A nanobody against this site on a Steinernema cytosolic fatty-acid binding protein faces mixed chemistry: the strands it must cover carry hydrophobic patches interspersed with acids and lysines, and burying those charged groups without partners is costly.

Target sequence: MCENFIGKWKLVDSENFESYLKEIGVGMMTREMLENTKLLLEVSIDGDKVKMQSTTPVKSHTMEFKLDEETEYDTIDGRKMKAAFEIVDGKLLQHEEPTTSGYTTSSDIIRWIEDDKLIVKLESHGVISKRIYEKQ

Starting nanobody: QVQLVESGGGLVRPGGSLRLSCAASGSSISNYISGWYRQAPGKQRELVARILYRRITFYADSVKGRFTISRDNAKNAVYLQMNSLKPEDTAVYYCNALDIYGWEDSYWGQGTQVTVSS

Folding the sequences together gives this model.
């Protein structure tokens, strides 16, 4: 059940995100842009489809998925990924892998609500980033 | 909190098969997302296979169709069936478990060597 994630969220805290981006192969210019930018996330649901729209001052990016299904998308940082999303005990679990040759780095992303904040844990190869969003 | 021990590695000829086992203790493997990684000498550790909570599976392109991951919650174990083995599959294979409830790094076993050689 993804209803708890619905809404508009503003990124208010970020730990170790540049190191995470480096681990997953994001180039230096893109890492710098994402690390230093204001990020708004809008989560909405239409039927069984979940939509996540990320907005920075310079770009907007949308991905869509259904729970318990493989899907493909482009990331805001320019990777092409295949993924699956699951809900377990109120947490939204996302496993993603590159679809193109030359990238073998997978990532696991876990989202949950804690004290009315959206908490995001991002992990690849033992590199962990924590990001916190507040509802608008 | 979970301890992982891999077994089932060894020396095998090209075209052969091996079944790796990852025994979990200290906690139920059902509380984790599990996977198998491998590391050849001089290379970075790479994901081989992943099994999610609802048993959706992912495989590296290099092993797709040849390897099968499974999880047996009753035996507290994760398995990797490796068929049609090739010399390029030679590596140390590591079992991995990701805790979705905490901020700890993934848990890793000590690894089991797989060598595919004529």
């Amino acid at each position: 059940m993804c209803e708890n994630f619905i809404g508009k969220w503003k990124l208010v805290d970020s730990e170790n995100f540049e190191s995470y981006l480096k681990e997953i192969g994001v180039g230096m210019m893109t890492r710098e842009m994402l690390e230093n930018t204001k990020l708004l996330l809008e989560v909405s649901i239409d039927g069984d489809k979940v939509k996540m729209q990320s907005t920075t001052p310079v770009k907007s990016h949308t991905m869509e998925f259904k729970l318990d299904e493989e899907t493909e998308y482009d990331t805001i940082d320019g990777r092409k990924m295949k993924a699956a999303f699951e809900i377990v005990d109120g947490k939204l679990l996302q496993h993603e892998e590159p679809t193109t040759s030359g990238y073998t780095t997978s990532s696991d992303i876990i989202r949950w609500i804690e004290d009315d904040k959206l908490i995001v844990k991002l992990e690849s190869h033992g590199v962990i980033s924590k990001r916190i969003y507040e509802k608008q | 909190q979970v301890q992982l021990v891999e077994s089932g590695g060894g020396l095998v000829r090209p075209g052969g098969s091996l079944r790796l086992s990852c025994a979990a203790s200290g906690s139920s493997i059902s509380n984790y997302i599990s996977g198998w990684y491998r590391q050849a000498p001089g290379k970075q550790r790479e994901l081989v296979a992943r099994i999610l909570y609802r048993r959706i599976t992912f495989y590296a392109d290099s092993v797709k169709g040849r390897f099968t991951i499974s999880r047996d919650n009753a035996k507290n174990a994760v398995y990797l069936q490796m068929n049609s083995l090739k010399p390029e599959d030679t590596a140390v294979y590591y079992c991995n478990a990701l805790d979705i409830y905490g901020w700890e790094d993934s848990y890793w076993g000590q690894g089991t060597q797989v060598t595919v050689s004529s």

Nothing here is measured; all structures and effects on binding are a model's predictions. Numbering is sequential along each chain, with no antibody scheme. Each step changes the best binder so far, called the template.

Step 1. Put simply, R54S+D99P+W103F is predicted to make the binder stick more tightly. In CDR2, Ser54 gives up arginine's salt bridge to target Asp68 but adds a side-chain hydrogen bond to target Glu86. In CDR3, Pro99 gains a backbone hydrogen bond to target Lys121 and may stiffen the loop. Phe103 keeps tryptophan's packing against target Trp112, Ile119, Lys121 and Lys130, losing Ile128. The credit cannot be divided, and all three changes enter the template.

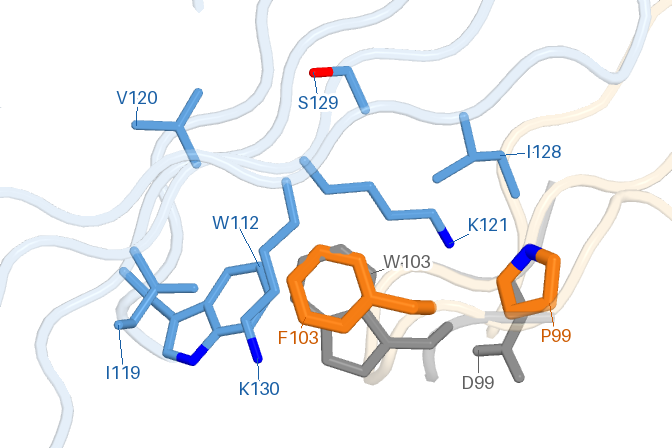
W103F and D99P near target Trp112, Ile119 and Lys121, with old side chains gray, new ones orange and target residues blue. Dashes in these pictures mark polar contacts in a single prediction; a bond that most other predictions lack is treated as absent in the text.

Step 2. Per the model, S54G+Y101A+G102R probably impairs recognition severely. Gly54 loses both of serine's hydrogen bonds to target Glu86. Ala101 still meets target Lys91 and adds Trp112, while Arg102 keeps the backbone bond to target Lys121. The loss at Glu86 is the clearest suspect, though unproven. The template stands.

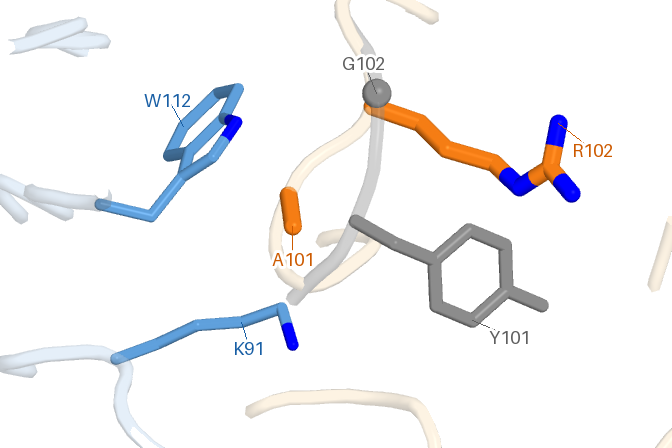
Y101A and G102R with target Lys91 and Trp112.

Step 3. The L98I+P99M+Y101V mutant should bind about as avidly as the template. Ile98 lies against target Asp108 and Glu123 as leucine does, Met99 retains the backbone bond to target Lys121, and Val101 touches target Trp112 as well as Lys91. These nonpolar replacements seem to do much the same work, and none is kept.

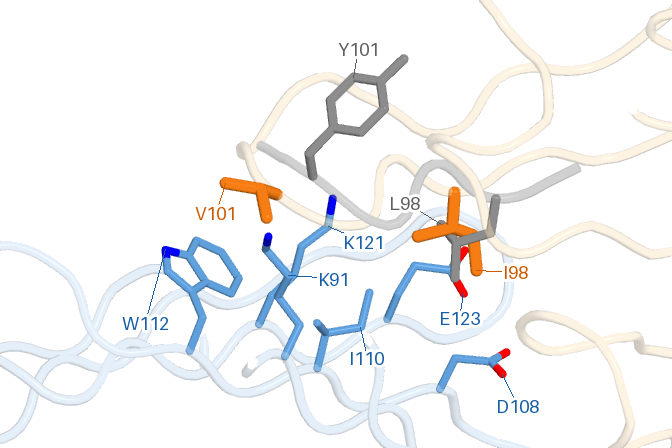
L98I and Y101V with target Lys91, Asp108, Trp112 and Glu123.

Step 4. If we introduce F58M, we expect looser binding. The binder's Phe58 spans target Glu70, Lys82, Ala83, Ala84, His95 and Glu97; methionine loses Glu70 and Ala84. A flat, rigid ring probably covers this broad patch better than a flexible chain. New polar contacts to target Lys82 appear elsewhere, but binder Pro99 loses its backbone bond. Phe58 stays.

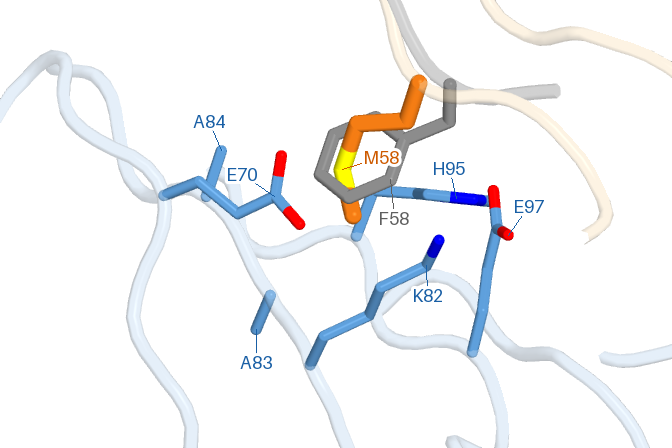
F58M among target Glu70, Lys82, Ala84 and His95.

Step 5. E104G is worth a look, because it hardly moves predicted binding. Both residues bond to target Lys121 through the backbone, which suggests that the glutamate side chain adds little despite the nearby positive charge. The template is unchanged.

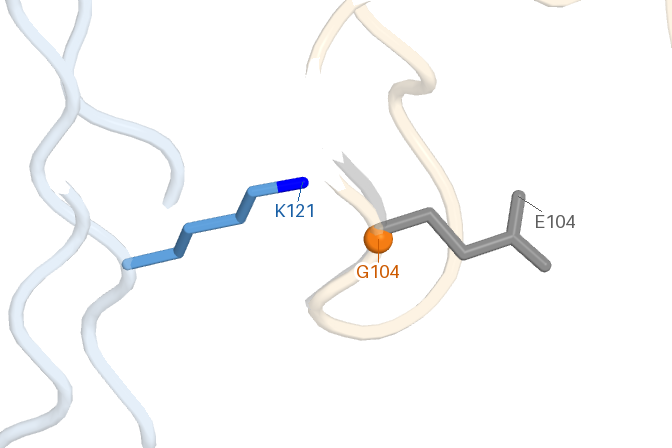
E104G beside target Lys121.

Step 6. Put simply, I56A+E104G makes the modelled binder stick more tightly. Ile56 rests on target Asp68 and Ala84, whereas Ala56 packs against target Glu86 and forms a backbone hydrogen bond to it. Binder Leu52 also gains target Phe85 and Leu93. Since E104G alone is neutral, I56A is the likely cause, perhaps because a smaller side chain lets CDR2 settle against the strand. Both changes go forward.

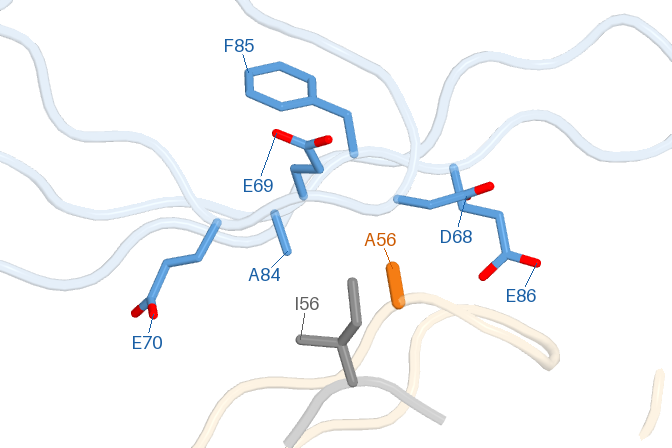
I56A with target Asp68, Ala84 and Glu86.

Step 7. Per the model, Y53M+F58L probably weakens recognition a great deal. Two binder rings go: Tyr53 from target Glu86 and Val88, and Phe58 from the patch around target His95. The variant cannot be placed reliably, so its contacts are unknown. Step 4 casts suspicion on losing Phe58, but Y53M may contribute. Neither is kept.

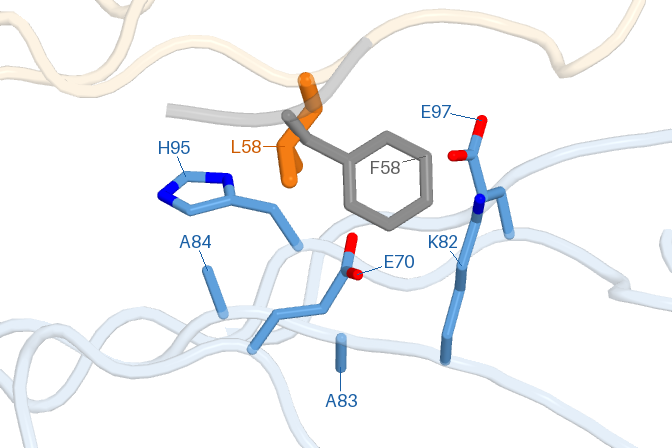
F58L with target Lys82, Ala83, His95 and Glu97.

Step 8. The S54D+I100P mutant should bind far less avidly than the template. No trustworthy pose emerges, leaving only chemical inference. Asp54 would put a negative charge where serine bonds to target Glu86. Pro100 would replace the isoleucine lying against target Lys91 and Leu93, and might distort CDR3 by following another proline. The template stands.

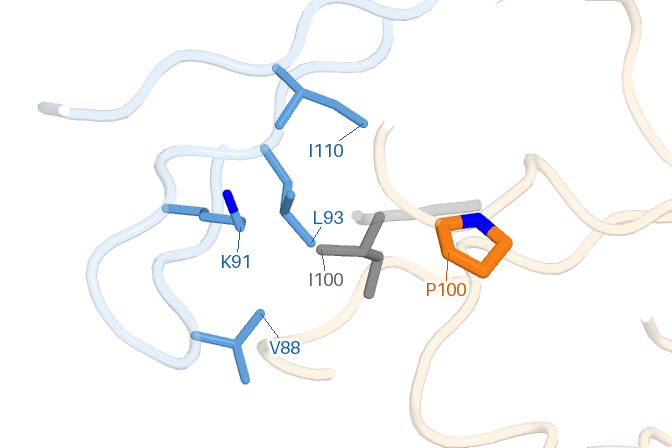
I100P laid onto the earlier design's pose, with target Val88, Lys91, Leu93 and Ile110.

Step 9. If we introduce I33N+Y101Q+G104E, we expect much looser binding. Again the binder's placement is uncertain. In the template, Ile33 of CDR1 covers target Leu93 and Ile110, a greasy pair unlikely to suit asparagine, while Tyr101 hydrogen-bonds to target Asp89. Glutamate at 104 is tolerated earlier, so the other two changes look more suspect. All are dropped.

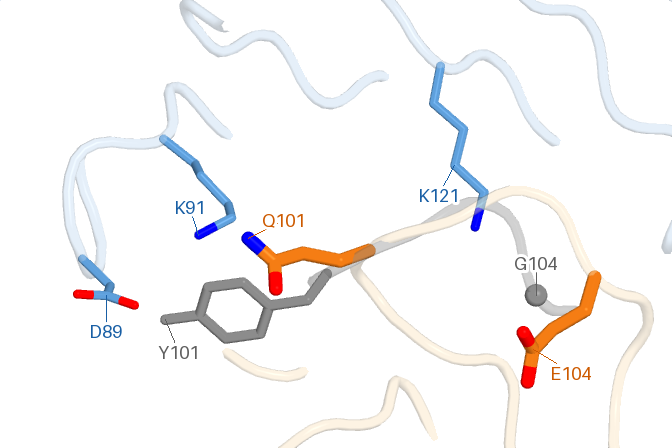
Y101Q and G104E with target Asp89, Lys91 and Lys121.

Step 10. Y53G is worth a look, because it improves predicted binding. Glycine gives up the ring's packing against target Glu86 and Val88 but keeps the backbone bond to Glu86. Binder Ile100 now reaches target Val88 and Ile110, and Phe58 reaches target Glu70. Removing the ring may let the loops seat more closely. Gly53 joins the template.

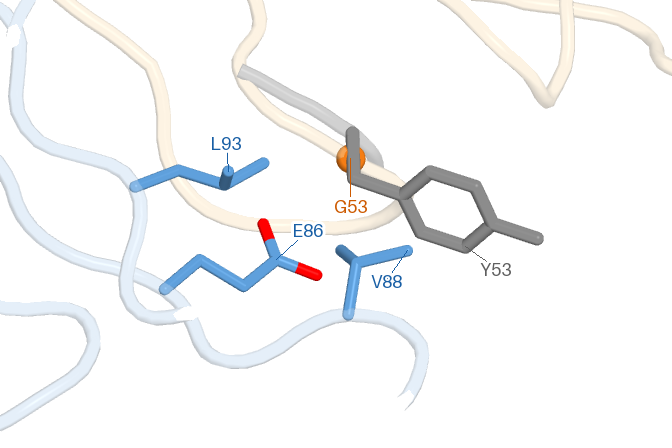
Y53G with target Glu86, Val88 and Leu93.

Step 11. Put simply, P99K is predicted to make the binder stick less tightly. The backbone bond to target Lys121 survives, but binder Ile100 slips off target Val88 and Ile110. Methionine is tolerated here in step 3, so lost rigidity is an incomplete explanation; a positive charge near Lys121 may matter too. Pro99 stays.

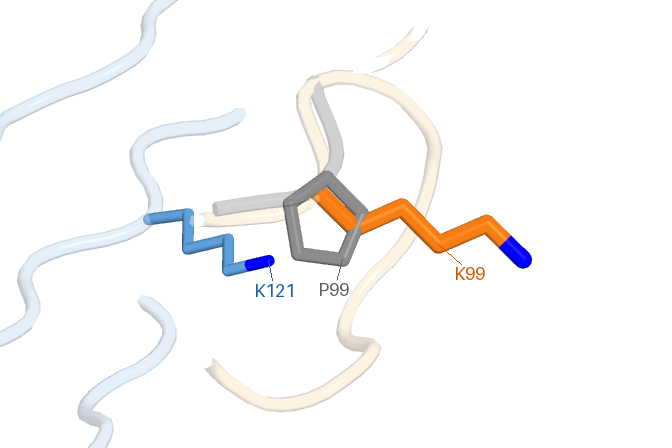
P99K beside target Lys121.

Step 12. Per the model, D105G probably leaves recognition intact. Glycine removes a negative charge near target Glu123, but also most of aspartate's contact with target Gly126 and Ile128. The two effects may cancel, and the template keeps Asp105.

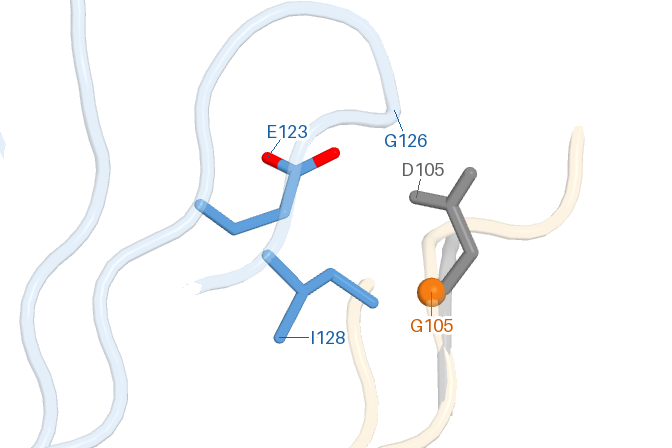
D105G with target Glu123, Gly126 and Ile128.

Step 13. The G104I mutant should bind much as the template does. The backbone bond to target Lys121 persists, with small shifts in packing elsewhere in CDR3. Glutamate, glycine and isoleucine perform similarly, so this position appears to work through its main chain. Gly104 stays.

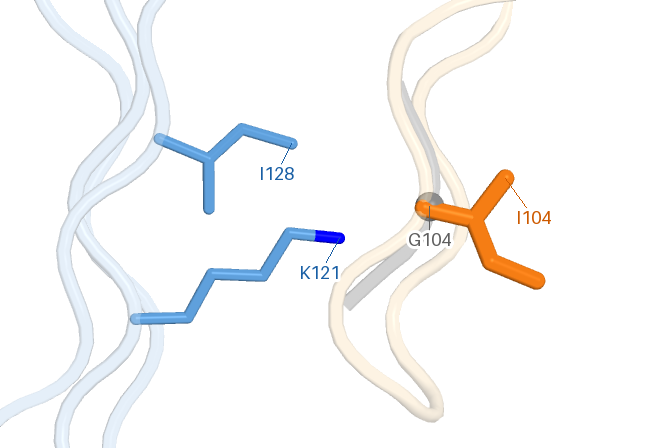
G104I with target Lys121 and Ile128.

Step 14. If we introduce I33L+L98N+G104F, we expect looser binding. Leu33 still covers target Leu93 and Ile110, and Phe104 keeps its backbone bond. Where Leu98 only packs, Asn98 hydrogen-bonds to target Asp108, Lys121 and Glu123, but binder Gly102 loses its own bond to Lys121. The new bonds may not repay the cost of stripping water from these polar groups, although no single change can be blamed. None is kept.

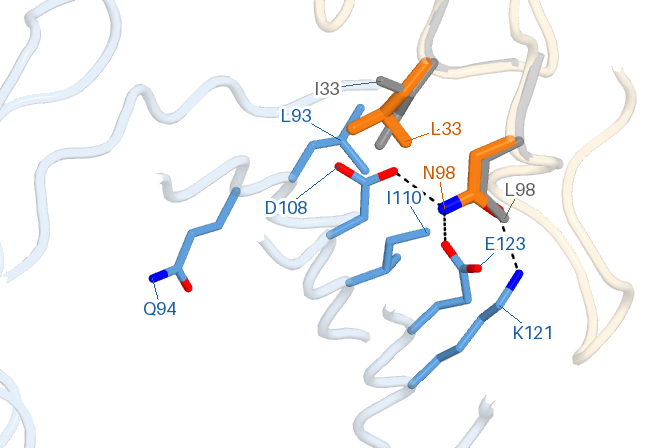
L98N and I33L with target Leu93, Asp108, Lys121 and Glu123.

Step 15. L52Y+S54G is worth a look, because it sharply impairs predicted binding. Tyr52 leaves leucine's place on target Ala84, Phe85 and Glu86 to hydrogen-bond with target Gln94 and Asp108. Gly54 makes no lasting contact, and binder Ala56 loses its backbone bond to target Glu86. CDR2 seems to lose its grip on that strand. S54G also features in step 2, but is isolated in neither case. The template stands.

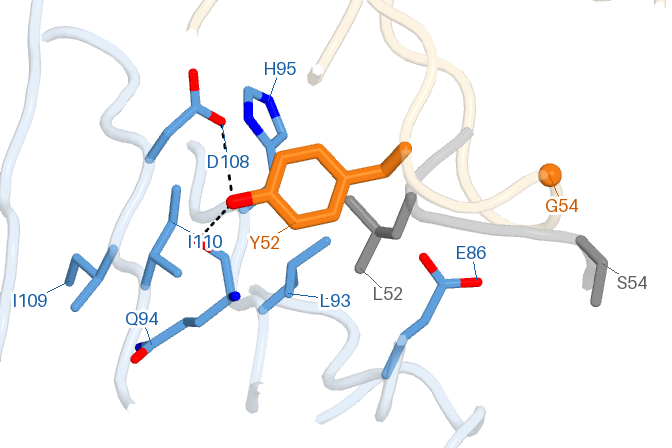
L52Y and S54G with target Glu86, Gln94, His95 and Asp108.

Step 16. Per the model, L52F+F58H+Y101L probably damages recognition badly. Phe52, like tyrosine, abandons target Ala84 through Glu86, and binder Gly53 and Arg55 lose their backbone bonds to Glu86. His58 hydrogen-bonds to target Glu97 but covers less of the patch, and Leu101 loses the bond to target Asp89. A ring at 52 may be too bulky, though any of these losses could matter. The changes are dropped.

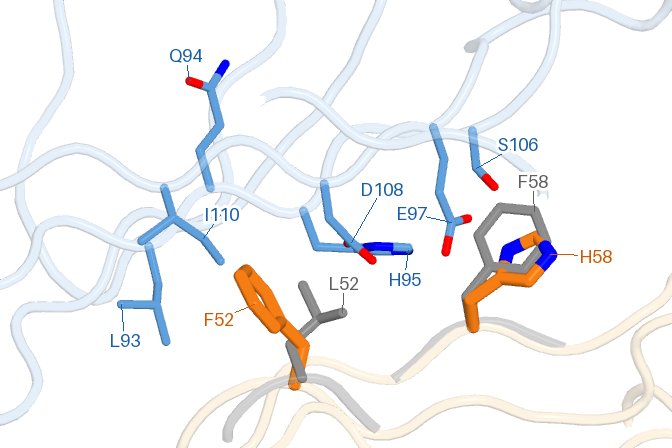
F58H and L52F with target Leu93, His95 and Glu97, the old binder laid onto the new pose.

The best design is the template from step 10, Y53G+R54S+I56A+D99P+W103F+E104G. It is predicted to bind far better than the start, and its interface is modelled with confidence.

Final nanobody: QVQLVESGGGLVRPGGSLRLSCAASGSSISNYISGWYRQAPGKQRELVARILGSRATFYADSVKGRFTISRDNAKNAVYLQMNSLKPEDTAVYYCNALPIYGFGDSYWGQGTQVTVSS

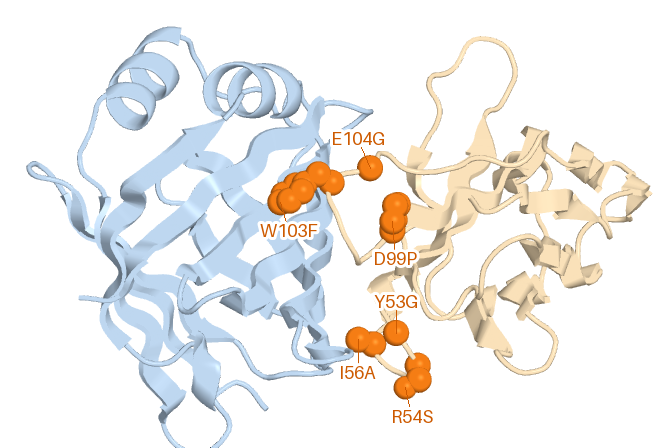
The whole final complex, target pale blue and binder pale orange, with side chains that differ from the start as orange spheres.

The predictions favor a compact CDR2 whose backbone, from 53 to 56, bonds to target Glu86. That means glycine at 53, a small hydrogen-bonding serine at 54 and alanine at 56, flanked by aliphatic Leu52 and the broad ring of Phe58. The evidence is most direct at 53 and 58, where changes are tested alone.

Elsewhere they favor hydrophobic Ile33 and Ile100 over target Leu93 and Ile110, a nonpolar residue at 98, and Phe103 against target Trp112 and Ile119. Binder positions 99, 102 and 104 hold target Lys121 through the backbone, and the side chains at 104 and 105 have some freedom. The predictions disfavor lysine at 99 and replacing Phe58 and, on the weaker evidence of combined changes, rings at 52, glycine or aspartate at 54, asparagine at 33 or 98, and proline at 100.